The target was a DUF4430 domain-containing protein.

Target sequence: MRSSLFFALFSALVASVQSQSVKVTLEIDGKDFTGTIPITTGPRPVFDGTLCDAGSNSATPTTALVDASDKFEFNVQSHYDEALKDFIITAIDVDEADSAYQWNIYVNNALITNGGCHVAVTGGDQVKFALEPIQ

Starting nanobody sequence: EVQLVESGGGLVQPGGSLTLSCAASGSGASIKVMAWYRQAPGKKRELVAEITRRLVADYMDSVKGRFTISRDNAKNSVYLQMNSLRAEDTAVYYCAAIAFRRGEITPDHWGQGTLVTVSS

All structures and binding outcomes here were predicted by computer, not measured.

The first mutant, p.Glu50Trp, was compared with the starting nanobody, which served as the reference. In the binder's CDR2, Glu50 had formed a salt bridge with Lys71 on a target helix. The mutant scored below the reference and had no reliable pose. A bulky, neutral indole probably could not stand in for a carboxylate beside the positive lysine.

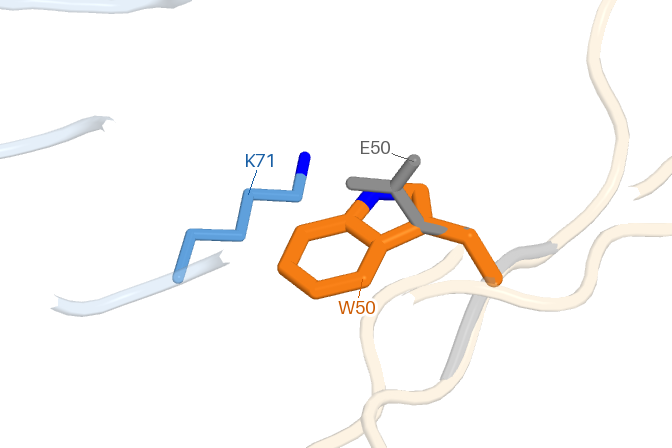
Close-up of p.Glu50Trp and target Lys71, with the old side chain gray, the new one orange and the target blue. Each close-up shows one of several predicted models, with close polar atoms joined by dashes; the description keeps to bonds found in a majority of the models.

In p.Glu50Tyr + p.Arg54Tyr + p.Glu104Lys, the original Glu50 and Arg54 had paired with target Lys71 and Glu73, respectively, while Glu104 in CDR3 had grazed target Thr34. The result was a predicted loss, with uncertain contacts. Removing both charge pairs was the likeliest cause.

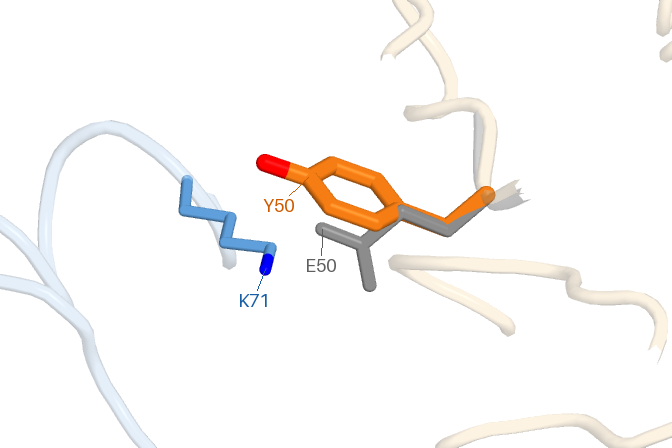
The p.Glu50Tyr replacement beside target Lys71.

The replacement p.Arg53Tyr altered a CDR2 arginine that had rested against the target's loop residue Glu73 and formed a salt bridge with it. It was predicted to impair binding. No dependable pose emerged, but a rigid, uncharged ring may have suited this acidic spot poorly.

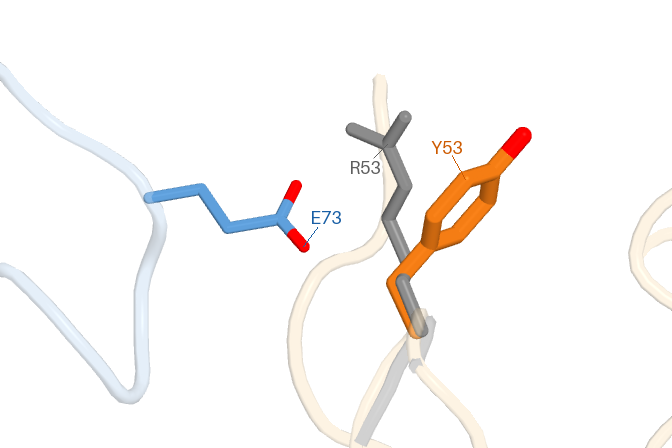
The p.Arg53Tyr replacement beside target Glu73.

Next came p.Arg54Ala + p.Gly103Leu. Arg54 had bridged to target Glu73, and Gly103 in CDR3 had brushed target Asp32 and Thr34. This mutant was a poorer predicted binder, and its placement was unclear. Either the missing charge or a less flexible CDR3 could have been responsible.

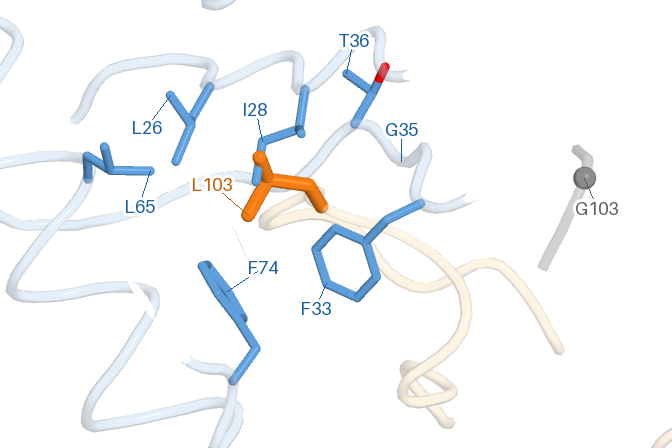
The p.Gly103Leu replacement with target residues including Ile28, Phe33 and Phe74.

The mutant p.Phe100Ser + p.Gly103His + p.Glu104Tyr changed CDR3, where Phe100 had lain against target Phe33 and Phe74 and the other two had made only glancing contacts. It scored about level with the reference, which was kept. In a shifted pose, Ser100 had no lasting partner, while His103 met target Phe33 and hydrogen-bonded to target Asp93. Binder Glu50 and Thr52 leaned on target Lys71 as Val33 left it, and binder Asp58 hydrogen-bonded to target Thr40. These additions may have offset the lost aromatic contacts.

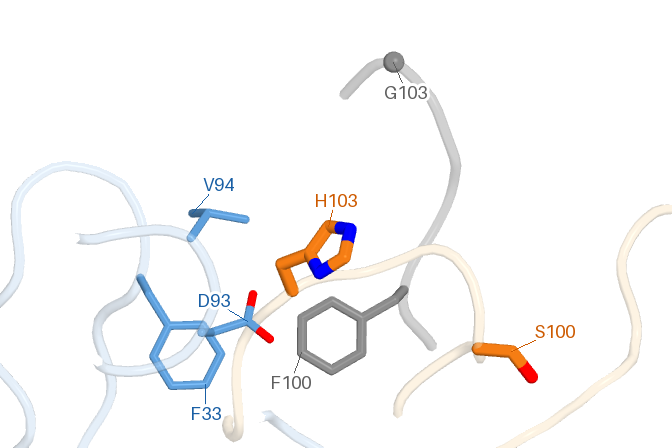
The p.Phe100Ser + p.Gly103His replacements with target Phe33, Asp93 and Val94.

With p.Phe100Ile + p.Arg102Lys + p.Ile105Gln, the same phenylalanine was replaced along with Arg102, which had skimmed target Asp32, and Ile105, which had skimmed target Thr34 and Gly35. The combination was predicted to diminish binding. Without a trustworthy pose, the contacts could not explain why.

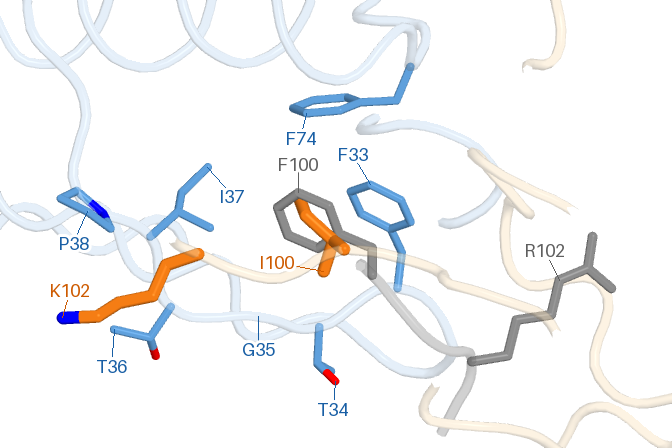
The p.Phe100Ile + p.Arg102Lys replacements with target Phe33 through Pro38 and Phe74.

In p.Glu50Tyr + p.Arg101His, the partner of target Lys71 changed together with a CDR3 arginine that had no consistent contact. The mutant scored below the reference and could not be placed with confidence. Loss of the acid at position 50 was again the simplest explanation.

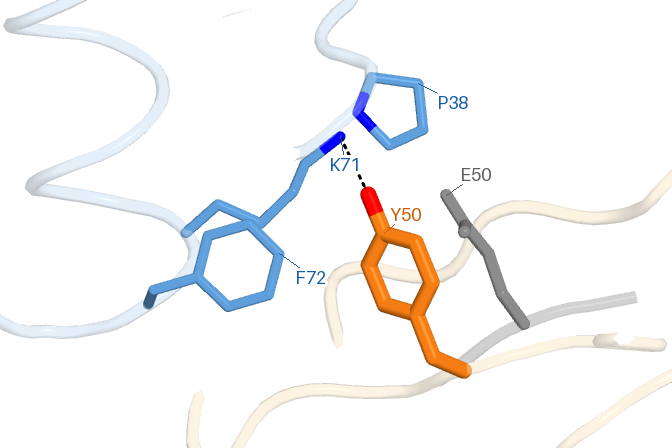
The p.Glu50Tyr replacement with target Pro38, Lys71 and Phe72.

The pair p.Glu50Tyr + p.Arg54Phe put aromatic rings where the binder had formed salt bridges to target Lys71 and Glu73. A predicted loss followed, with no settled pose. Added ring surface apparently did not make up for complementary charge.

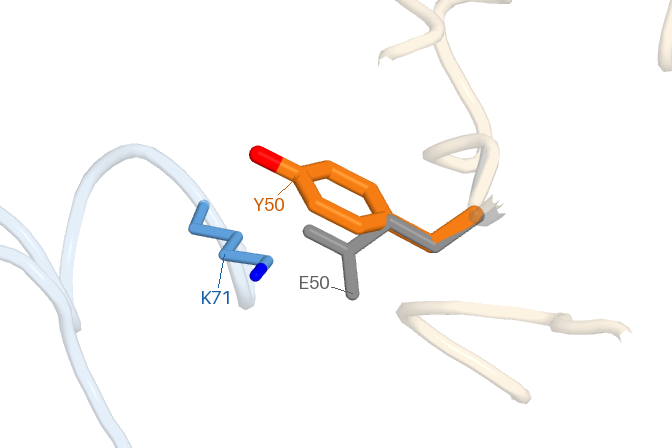
Target Lys71 shown with the p.Glu50Tyr replacement.

The mutant p.Arg53Asn + p.Ile105Tyr replaced one partner of target Glu73 and the isoleucine lying lightly on target Thr34 and Gly35. It was a poorer predicted binder, with unresolved contacts. The lost salt bridge, the larger ring or both may have mattered.

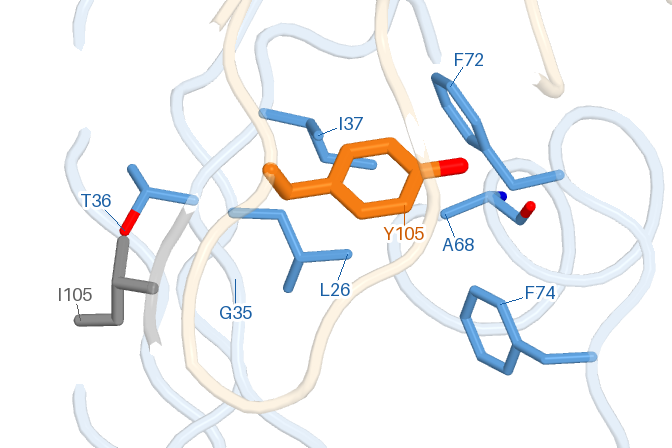
The p.Ile105Tyr replacement with target residues including Leu26, Ile37, Phe72 and Phe74.

Also built on the starting sequence was p.Lys32Ile + p.Phe100Gln + p.Arg101Ser. Lys32 in CDR1 had touched target Phe72, Phe100 had touched target Phe33 and Phe74, and Arg101 had lacked a regular partner. The mutant was predicted to improve binding and became the reference. Ile32 contacted target Phe72 and Glu73, whereas Gln100 and Ser101 held no stable contacts. The pose shifted, bringing binder Ile105 onto target Phe72 and Phe74, and binder Glu50 rather than Val33 against target Lys71. Better burial of the two isoleucines plausibly helped, although no replacement was tested alone.

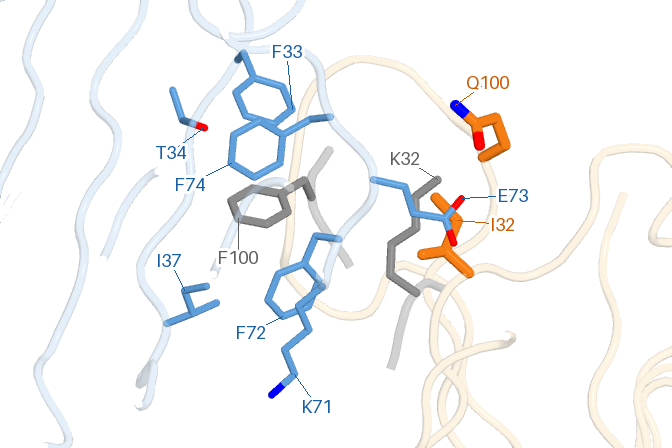
The p.Lys32Ile + p.Phe100Gln replacements with target residues including Phe33, Phe72, Glu73 and Phe74.

On that background came p.Glu50Asp + p.Ile105Met. Glu50 had both leaned on and paired with target Lys71, and Ile105 had occupied a hydrophobic patch formed by target Ile28, Phe33, Gly35, Ile37, Phe72 and Phe74. The predicted gain was large, and both replacements were carried forward. Asp50 kept the salt bridge and Met105 touched the same patch, while a backbone hydrogen bond between binder Gly103 and target Thr34 disappeared. The contacts alone did not explain the gain; perhaps the shorter acid or the more flexible methionine allowed a closer fit.

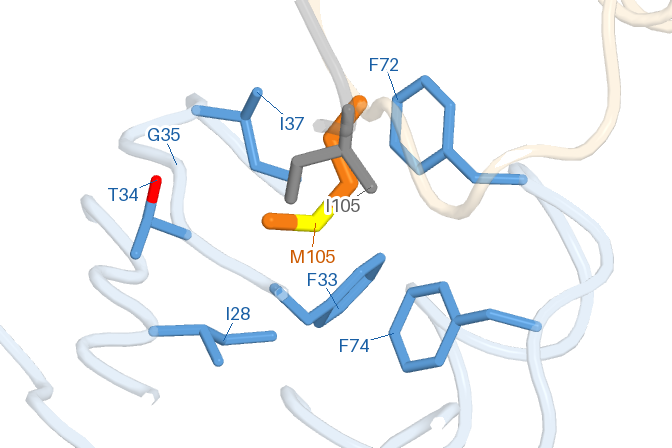
The p.Ile105Met replacement with target residues including Ile28, Phe33, Ile37, Phe72 and Phe74.

The single replacement p.Ile98Asn changed a CDR3 residue that had rested on target Phe72. It scored above the reference and took its place. Asn98 still touched that ring, binder Val33 regained target Lys71, and binder Asp58 formed a salt bridge with Lys23 on a target strand. The smaller, polar side chain may have let the surrounding surface settle more favorably.

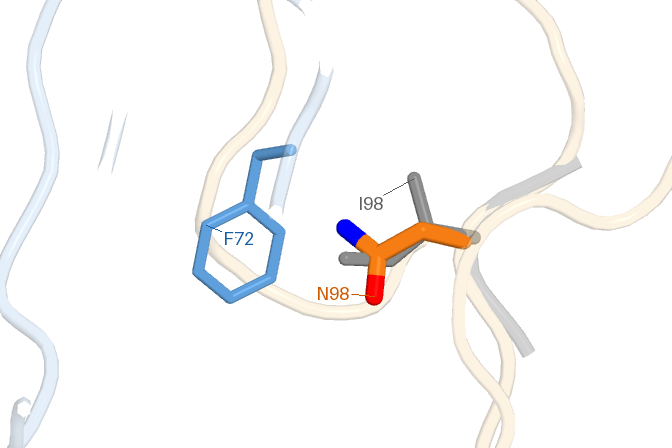
The p.Ile98Asn replacement beside target Phe72.

In p.Arg53Thr + p.Arg102Leu + p.Gly103Phe, Arg53 had paired with target Glu73, Arg102 had lain against target Val94, and Gly103 had grazed target Phe33, Phe74 and Asp93. The mutant was predicted to diminish binding sharply. Thr53 and Leu102 made only faint contacts. Phe103 met target Asp32, and both it and binder Met105 formed backbone hydrogen bonds with target Thr34. These bonds seemingly could not offset the weakened contacts at 53 and 102, or a possible cost of replacing glycine.

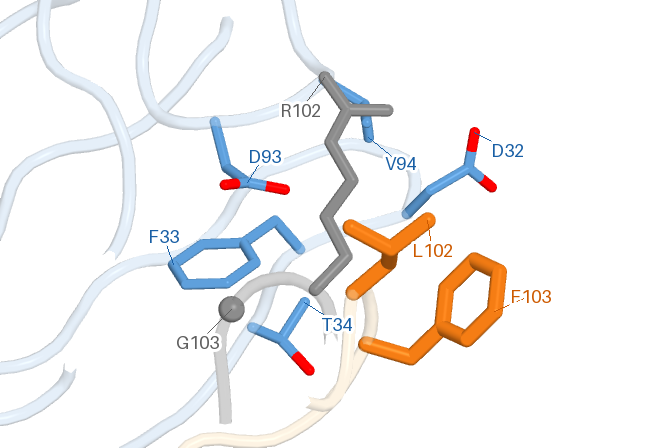
The p.Arg102Leu + p.Gly103Phe replacements with target Asp32, Phe33, Thr34, Asp93 and Val94.

Next was p.Ile32Ala + p.Asp58Glu + p.Glu104Asp. Ile32 had contacted target Phe72 and Glu73, Asp58 had bonded to target Lys23 and Thr40, and Glu104 had brushed target Phe33 and Phe72. This mutant scored below the reference. Ala32 kept the same neighbors and Asp104 stayed peripheral, while Glu58 retained its hydrogen bond but switched its salt bridge to target Lys71. Reduced hydrophobic surface at 32 or the redirected acid could have accounted for the decline.

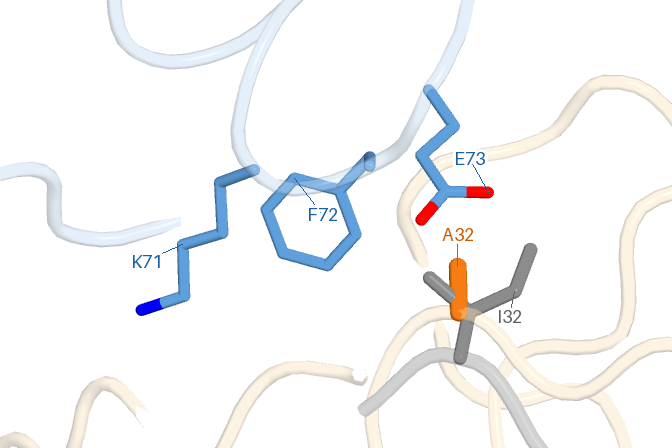
The p.Ile32Ala replacement with target Lys71, Phe72 and Glu73.

The mutant p.Val33Gln + p.Arg102Asp + p.Met105Phe altered the binder's contacts with target Lys71 and Phe72, with Val94, and with the hydrophobic patch, where Met105 by then also reached target Leu26. It was a far poorer predicted binder and lacked a credible pose. Possible causes included polarity at binder position 33, an acid near target Asp32 and Asp93, and a rigid ring crowding the patch.

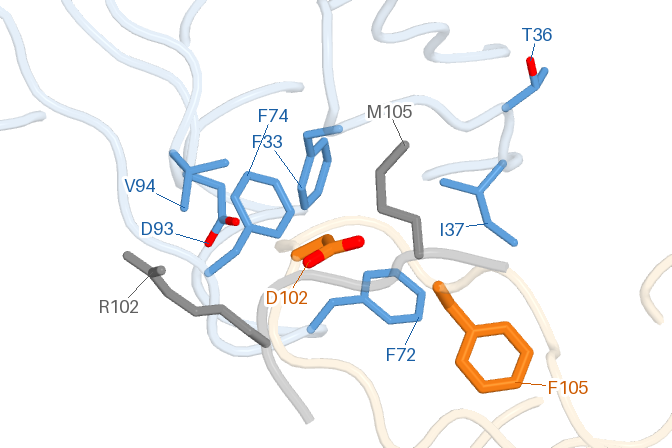
The p.Arg102Asp + p.Met105Phe replacements with target residues including Phe33, Phe74, Asp93 and Val94.

With p.Arg53Gly + p.Met105Ile, one partner of target Glu73 was replaced and the methionine in the patch reverted to isoleucine. Predicted binding was essentially unchanged, and the reference stayed. Gly53 had no persistent contact. Ile105 lacked methionine's contacts with target Leu26 and Phe72, but added target Thr36 and a backbone hydrogen bond to target Thr34. Binder Thr106 also hydrogen-bonded to the backbone of target Thr36. Either these bonds compensated, or the Arg53 bridge mattered little in this background.

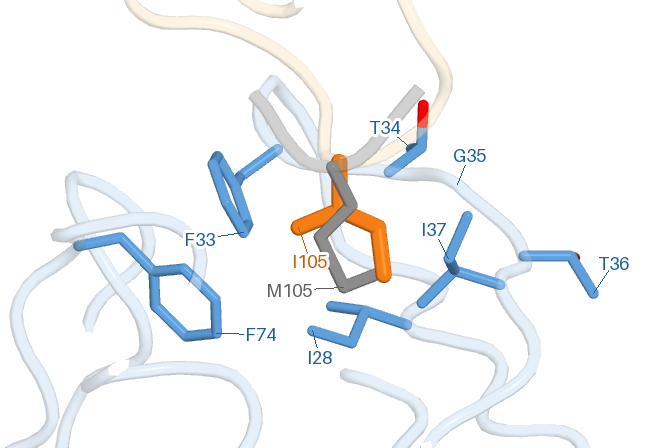
The p.Met105Ile replacement with target Ile28, Phe33 through Ile37, and Phe74.

In p.Val33Trp + p.Arg53Tyr + p.Met105Ser, binder Val33 had sat against target Lys71 and Phe72, Arg53 had paired with target Glu73, and Met105 had covered the patch. The predicted loss was large, and no reliable pose was found. Serine was probably too small and polar for the patch, and either new ring may have added crowding.

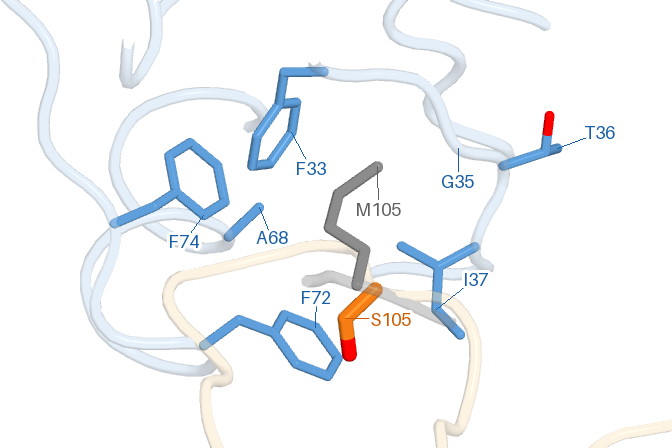
The p.Met105Ser replacement with target residues including Phe33, Ile37, Phe72 and Phe74.

The best design overall carried p.Lys32Ile + p.Glu50Asp + p.Ile98Asn + p.Phe100Gln + p.Arg101Ser + p.Ile105Met. It scored far above the starting nanobody, and its interface was predicted with confidence.

Final sequence: EVQLVESGGGLVQPGGSLTLSCAASGSGASIIVMAWYRQAPGKKRELVADITRRLVADYMDSVKGRFTISRDNAKNSVYLQMNSLRAEDTAVYYCAANAQSRGEMTPDHWGQGTLVTVSS

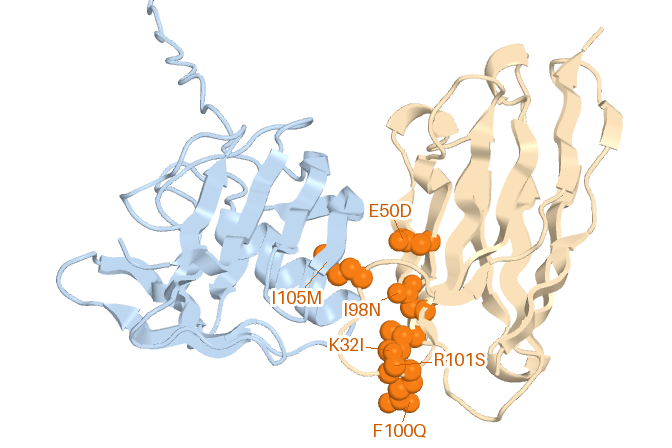
The final complex, with the target pale blue, the binder pale orange and side chains that differ from the start as orange spheres.

Against this target, the predictions favored a hydrophobic center bordered by complementary charges. Binder position 105 suited a nonpolar, nonaromatic side chain, methionine or in one combination isoleucine, on the patch around target Phe33, Ile37 and Phe74. Binder Ile32, Val33 and Asn98 surrounded target Phe72, with asparagine preferred to isoleucine at 98, and no aromatic ring was needed at 100.

Around that center, the favored pairs were binder Asp50 with target Lys71, binder Asp58 with target Lys23 and Thr40, and binder Arg53 and Arg54 with target Glu73, although Arg53 was dispensable in one mutant. Binder Leu47, Arg102 and the Tyr59 backbone added contacts with target Pro38, Val94 and Lys23, respectively. The predictions argued most directly against aromatic rings at 50 and 53. On the weaker evidence of combined replacements, they also disfavored removing Arg54 or Arg102, enlarging Val33, and placing a polar or aromatic side chain at 105.